# Designing an antibody Fv against a MerR-family regulator

This site on a MerR-family transcriptional regulator from Pseudomonadota poses a problem of mixed chemistry. Its largely helical surface sets aliphatic and aromatic side chains among charged ones, so a binder must cover greasy patches without burying charges that have no partner.

Target sequence: MKLLDISVFSELSGVSPSILRYYEEIGLIHSVARKELRLQFDTQVTTQHALISLGKMAGFSLEKIKGMLAKDGTPQ

Starting Fv: VH: QVQLQESGPGLVAPSQSLSITCTVSGFSLTSYDVNWVRQPPGKGLEWLGMIYSDGDTEYNSALKSRLSISKDNSKSQVFLKMNSLHTDDTARYYCARDQPPYIDYWGQGTTLTVSS VL: DIVLTQSPASLSASVGETVTITCRASGNVFNFLAWYQQKQGKSPQLLVYYASKLADGVPSRFSGSGSGTQYSLKINSLQPDDFGSYYCQHRFSDPHTFGGGTKLEIK

Folding the sequences together gives this model.
Amino acid sequence: MKLLDISVFSELSGVSPSILRYYEEIGLIHSVARKELRLQFDTQVTTQHALISLGKMAGFSLEKIKGMLAKDGTPQ
Amino acid sequence: QVQLQESGPGLVAPSQSLSITCTVSGFSLTSYDVNWVRQPPGKGLEWLGMIYSDGDTEYNSALKSRLSISKDNSKSQVFLKMNSLHTDDTARYYCARDQPPYIDYWGQGTTLTVSS
Amino acid sequence: DIVLTQSPASLSASVGETVTITCRASGNVFNFLAWYQQKQGKSPQLLVYYASKLADGVPSRFSGSGSGTQYSLKINSLQPDDFGSYYCQHRFSDPHTFGGGTKLEIK
Repeated sequence: MKLLDISVFSELSGVSPSILRYYEEIGLIHSVARKELRLQFDTQVTTQHALISLGKMAGFSLEKIKGMLAKDGTPQ
Repeated sequence: QVQLQESGPGLVAPSQSLSITCTVSGFSLTSYDVNWVRQPPGKGLEWLGMIYSDGDTEYNSALKSRLSISKDNSKSQVFLKMNSLHTDDTARYYCARDQPPYIDYWGQGTTLTVSS
Repeated sequence: DIVLTQSPASLSASVGETVTITCRASGNVFNFLAWYQQKQGKSPQLLVYYASKLADGVPSRFSGSGSGTQYSLKINSLQPDDFGSYYCQHRFSDPHTFGGGTKLEIK
């Protein structure tokens, strides 16, 4: 399993670690492990982030985006 | 009961170094991130940087070469160090608890004057 | 770094007036924008987060709006207690920069 550290994910996404922790807290994304308090993510999280960004650009609320991802958060 | 209290030297000469301590209570530094913000007299707020709960730091890019933020989780203390002080560094310095997506608690601030 | 430009820098208004303060970001902050009020001699206090959500205890005469790079804080029916300085801050990416501030004075 390839893991992305929150700092690497922050760099790739352009989103600060504090907002990524907020996304995880509200269930928009899911960490799969912790290394000494540092959130670790599956590489699929980059696809989830792209979908979050697209939904926000389309004007959807975070709650609506969360509902859309929960229905099928894994595109084929 | 969340509190943050800054303490620092008050007056420092140019070219010297600043060390300010933020003592926190009512929460754990392993659970919350902490920001440093300053405000020159009569001017606006300037974000200096932050230390994340996991110990990572991020800095204002304009000041990064002169800033260092660290903490001691067991003592509930966060430290701001700034080297090569200029008179432009005269300001009130705040530490503040981060509660994404906002800052929820601020210290009262401590004034630093940089003067010959 | 994302730069926030607030306008106006200062503003005089009378009790009972409605005022609007703007914050323009140099890049999209995706509604991760907060507004803080600072009364003279005090630490800042949160008013609005996520562009439009009021913090607990904030009167409903305050409202935030906007998206993308353009955000606004509106204060209806100004009260004497509303005079002070207002700052926007984005939270989307590091660094979490502040706007330059807007000083609201009584006319």

Binder residues are marked HC (heavy chain) or LC (light chain), and unmarked residues belong to the target. Numbering is sequential along each chain. All structures and effects on binding are computed, not measured, and may be mistaken. Each candidate is compared with the parent, the best design up to that point.

## LC F92→W and LC D94→Q

LC F92 rests on V15 and makes a backbone-to-backbone hydrogen bond with S16, which LC D94 also touches. With tryptophan and glutamine in their places, the candidate is inferior by the score. It has no reliable pose, so contacts cannot say whether the larger ring or the lost charge matters.

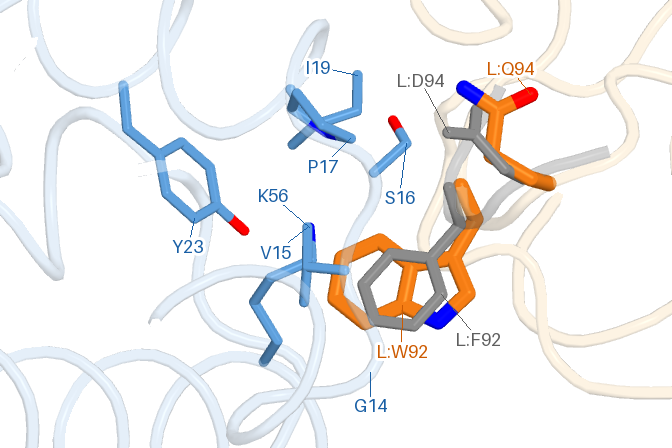
LC F92→W and LC D94→Q near V15, S16 and P17, with old side chains gray, new ones orange and target residues blue. Throughout, dashed lines are the polar contacts of just the one model drawn; the text follows the consensus of the predictions, so the two can differ.

## HC Y52→I, LC F92→L and LC H96→T

These replacements remove rings: HC Y52 lies against P17 and S18, LC F92 against V15, and LC H96 touches and hydrogen-bonds to S16. By the model, this candidate is less likely to bind. Its placement is uncertain, but smaller side chains may cover this stretch poorly.

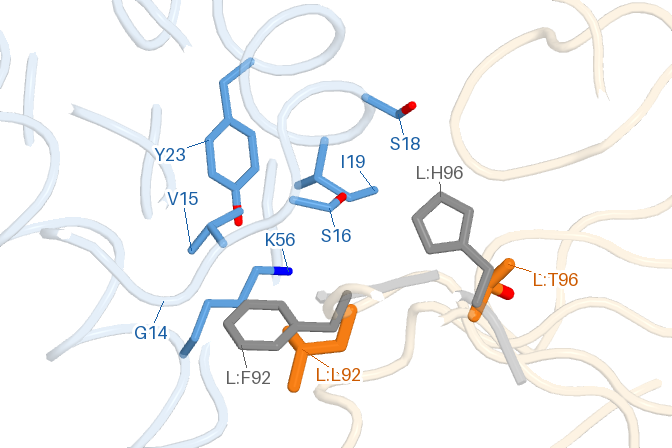
LC F92→L and LC H96→T beside target V15, S16 and S18.

## LC R91→N and LC H96→S

Both original residues hydrogen-bond to S16, LC R91 through its backbone. Asparagine and serine give a design that is inferior by the score, with no dependable pose. Serine may be too short to stand in for histidine, although its effect is not isolated.

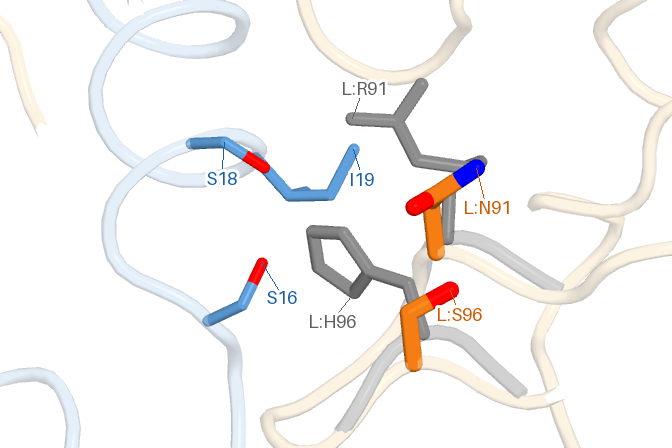
LC R91→N and LC H96→S laid onto the parent's pose, near S16, S18 and I19.

## HC S53→G and LC H96→L

Glycine replaces HC S53, which only grazes R21 and L37, while leucine replaces the histidine at S16. The model rates binding as less likely and settles on no clear arrangement. Leucine's side chain cannot hydrogen-bond, a plausible cost, and glycine may loosen its loop.

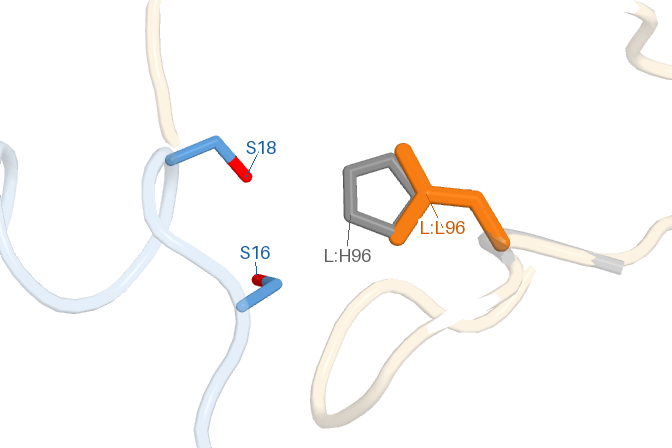
LC H96→L with target S16 and S18.

## HC D56→Y, HC P100→Y and HC P101→W

HC D56 forms a salt bridge with R38, HC P100 meets S18 and Y22, and HC P101 also lies on Y22. Making them all aromatic proves inferior by the score. No new contacts can be trusted; the lost charge, the added bulk or a reshaped loop could each be responsible.

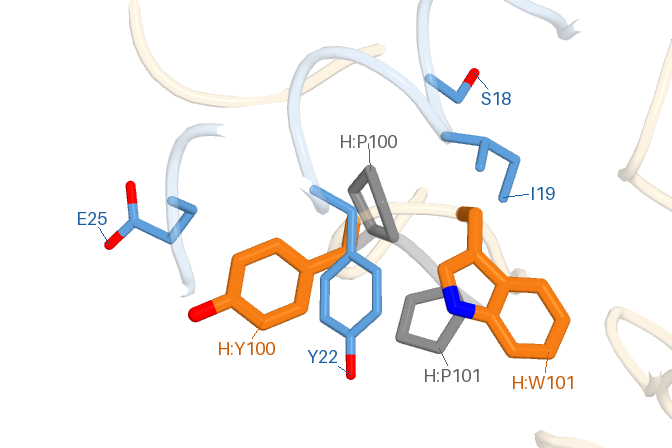
HC P100→Y and HC P101→W near S18, Y22 and E25.

## LC F32→D and LC H96→L

LC F32 sits among I19, Y22, Y23 and L62. It becomes aspartate, while the histidine bonded to S16 again becomes leucine. The result is less likely to bind, by the model, and its pose is unresolved. A carboxylate probably suits this hydrophobic patch poorly, though losing the histidine may also contribute.

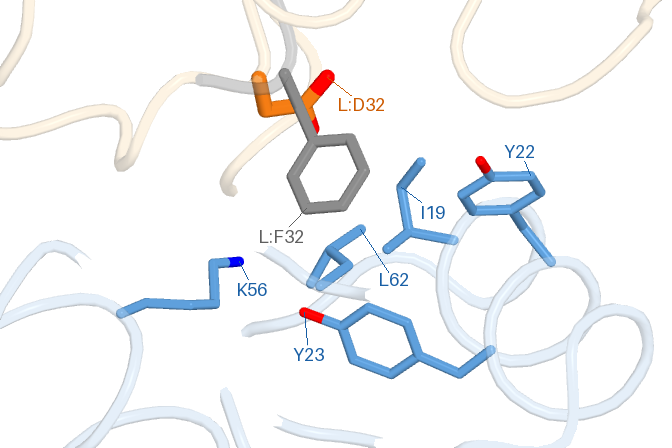
LC F32→D laid onto the parent's pose, among I19, Y22, Y23 and L62.

## HC D33→E and LC F32→V

HC D33, in slight contact with S18, lengthens to glutamate, and the LC F32 ring on the hydrophobic patch shrinks to valine. By the score, the pair is inferior. With no firm pose, one tentative reading is that the patch needs a ring's reach as well as its greasiness.

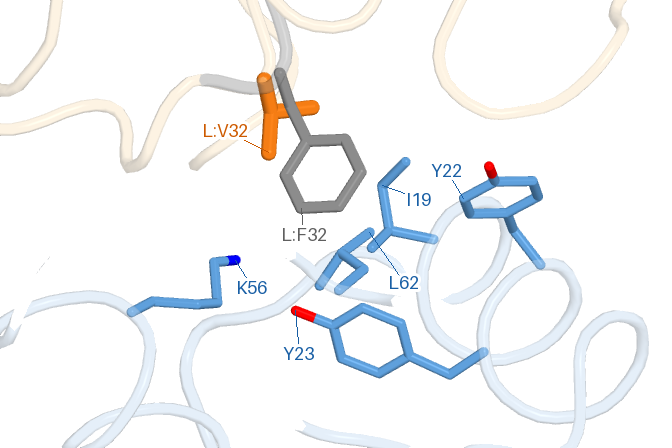
LC F32→V overlaid on the parent's pose, near I19, Y22, Y23 and L62.

## HC S53→W and LC S93→D

These serines are peripheral, HC S53 brushing R21 and L37, and LC S93 brushing G14 and S16. Tryptophan and aspartate make binding less likely, by the model. No convincing pose emerges to explain why, and the starting Fv remains the parent.

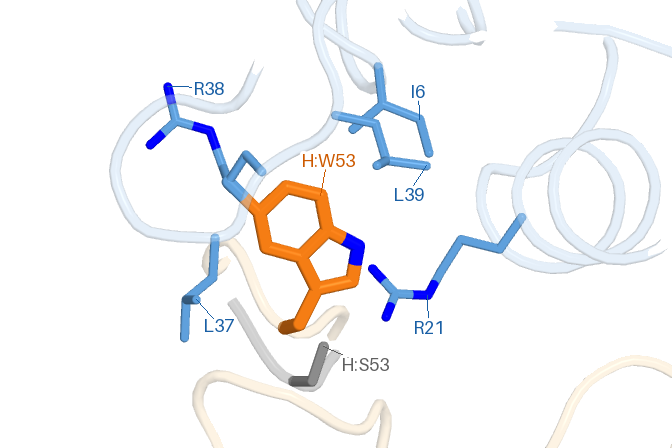
HC S53→W near I6, R21, L37 and R38.

## HC P100→R, LC R91→P and LC D94→Q

HC P100 lies on S18 and Y22, LC R91 bonds to S16 through its backbone, and LC D94 leans on that same serine. This candidate is superior by the score and becomes the parent.

HC R100 runs along R21 and Y22 and forms a salt bridge with E25, which plausibly offsets its closeness to the positive R21. LC P91 keeps the backbone bond, and LC Q94 touches S16 and P17. Elsewhere, HC Y52 bonds to the S18 backbone, HC D54 pairs with R34 and HC D56 with R21, while packing on L37 and R38 recedes. No single replacement can claim the gain.

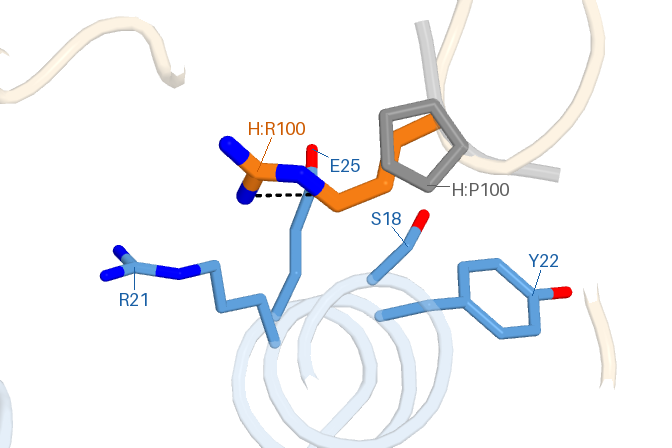
HC P100→R with S18, R21, Y22 and E25.

## HC E58→D and LC F92→W

HC E58, which touches P17, is shortened, and the LC F92 ring on V15 is enlarged. By the model, the candidate is more likely to bind, so both replacements carry forward.

HC D58 still meets P17. LC W92 keeps V15 and the S16 backbone bond and also reaches I19, although HC Y52 leaves P17 and LC F32 leaves Y23. Broader hydrophobic coverage may explain the gain. LC W92 and LC Q94, unfavorable together in the starting Fv, now share the parent, suggesting that their value depends on context.

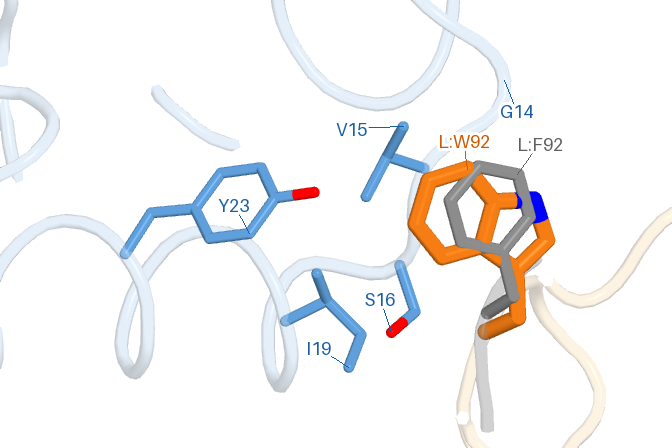
LC F92→W beside V15, S16 and I19.

## HC D54→G, HC G55→A and LC P91→N

HC D54 forms salt bridges with R21 and R34, HC G55 skims L37, and LC P91 holds the backbone bond to S16. Replacing them yields a candidate inferior by the score.

HC G54 scarcely reaches the target, HC A55 makes no lasting contact, and HC Y52 loses its bond to S18. LC N91 preserves the S16 bond, so the likelier cost is giving up the salt bridges with nothing in their place.

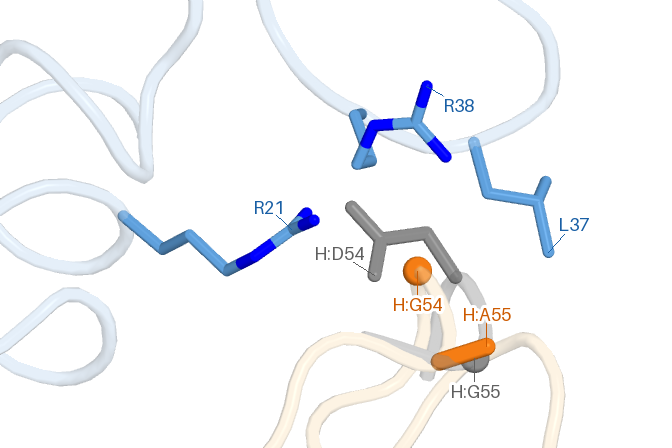
HC D54→G and HC G55→A near R21, L37 and R38, with the parent laid onto the new pose.

## HC D54→Y and HC P101→L

Tyrosine replaces the aspartate paired with R21 and R34, and leucine replaces HC P101, which here lies on I19 and Y22. The score ranks this candidate superior, making it the parent.

HC Y54 spreads over I6, R21, L37 and R38, and HC L101 stays on Y22. HC D33 now pairs with R21, HC T30 regains L37, and HC Y52 returns to P17 while giving up S18 and R21. An acid at HC 54 thus seems dispensable, perhaps because a ring covers the surface while another acid serves R21. The leucine may share the credit.

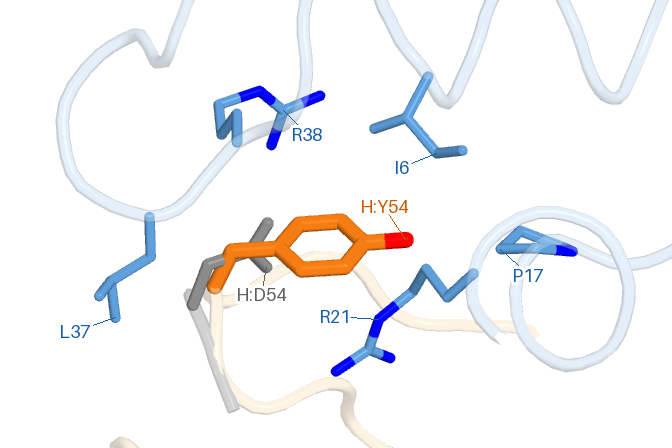
HC D54→Y among I6, R21, L37 and R38, with the previous binder laid onto the new pose.

## HC D56→I and HC R100→G

HC D56 pairs with R38, while HC R100 pairs with E25 and lies along R21 and Y22. With isoleucine and glycine, the design is far less likely to bind, by the model. HC I56 merely grazes R38, and HC G100 hardly meets S18 and I19. Losing the salt bridges along with the arginine's packing probably explains the large drop.

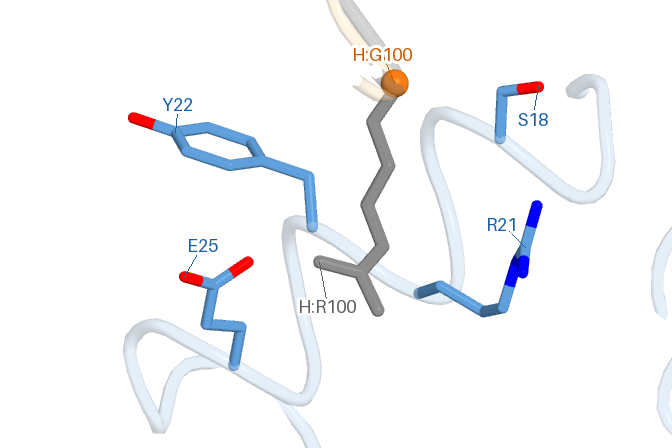
HC R100→G with S18, R21, Y22 and E25.

## HC T30→V, HC Y54→K and HC L101→Y

HC T30 touches L37, HC Y54 covers I6, R21, L37 and R38, and HC L101 rests on Y22. The candidate replacing them is far inferior by the score and cannot be placed reliably. Lysine may be repelled by the target's arginines, though the other replacements could also hurt.

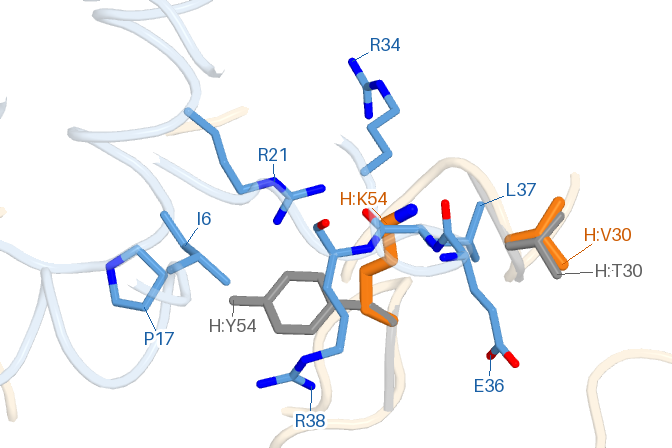
HC Y54→K and HC T30→V laid onto the parent's pose, near R21, R34, L37 and R38.

## HC Y54→M, LC F30→I and LC S93→M

Methionine replaces both HC Y54, on the patch around L37, and LC S93, at the fringe of G14 and S16. Isoleucine replaces LC F30, which lies on K56 and M57. The model finds binding far less likely and offers no trustworthy pose. Flat rings may provide packing that these aliphatic chains cannot match.

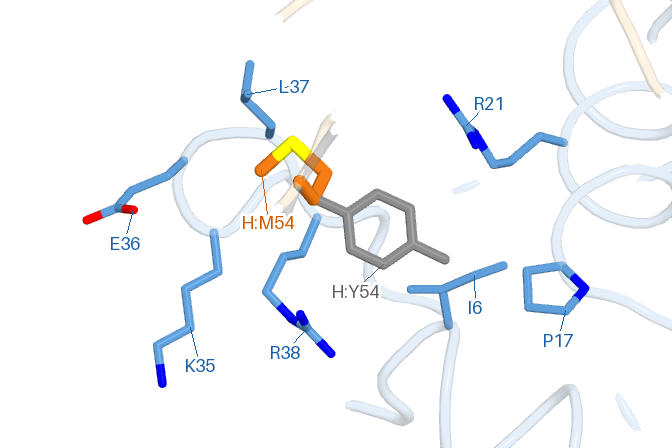
HC Y54→M overlaid on the parent's pose, near I6, R21, L37 and R38.

## The resulting design

The best design is the candidate that introduces HC D54→Y and HC P101→L. It also carries HC E58→D, HC P100→R, LC R91→P, LC F92→W and LC D94→Q. It is far superior to the starting Fv by the score, and its interface is predicted with confidence.

Final sequence: VH: QVQLQESGPGLVAPSQSLSITCTVSGFSLTSYDVNWVRQPPGKGLEWLGMIYSYGDTDYNSALKSRLSISKDNSKSQVFLKMNSLHTDDTARYYCARDQRLYIDYWGQGTTLTVSS VL: DIVLTQSPASLSASVGETVTITCRASGNVFNFLAWYQQKQGKSPQLLVYYASKLADGVPSRFSGSGSGTQYSLKINSLQPDDFGSYYCQHPWSQPHTFGGGTKLEIK

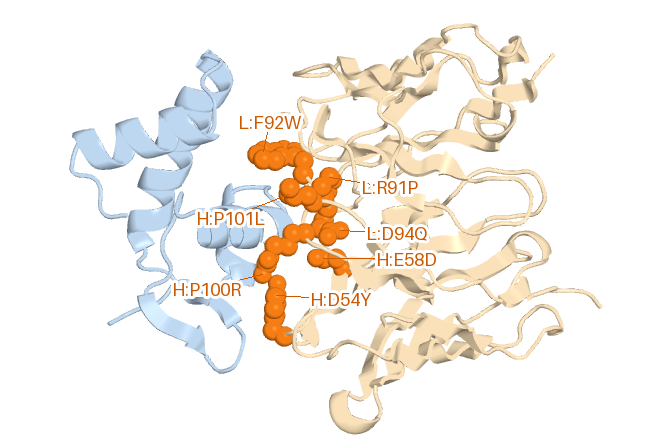
The whole final complex, with the target pale blue, the binder pale orange and side chains that differ from the start as orange spheres.

## What the target wants from a binder

The predictions favor aromatic rings on the hydrophobic patches: HC Y54 over I6, L37 and the neighboring arginines, LC F32 on I19 and Y22, LC W92 on V15, I19 and K56, and LC F30 on K56 and M57. HC L101 supplies aliphatic packing on Y22. They also favor complementary charges, with HC R100 facing E25, HC D33 facing R21 and HC D56 facing R38. S16 takes backbone hydrogen bonds from LC 91 and LC 92, which persist with more than one kind of side chain.

Because replacements come in groups, advice on any one position is an inference. The predictions disfavor removing the rings at LC 30 and LC 32, putting glycine, lysine or methionine at HC 54, and stripping the charges from HC 56 and HC 100 together. They also argue for keeping LC H96, since every candidate that replaces it is inferior by the score.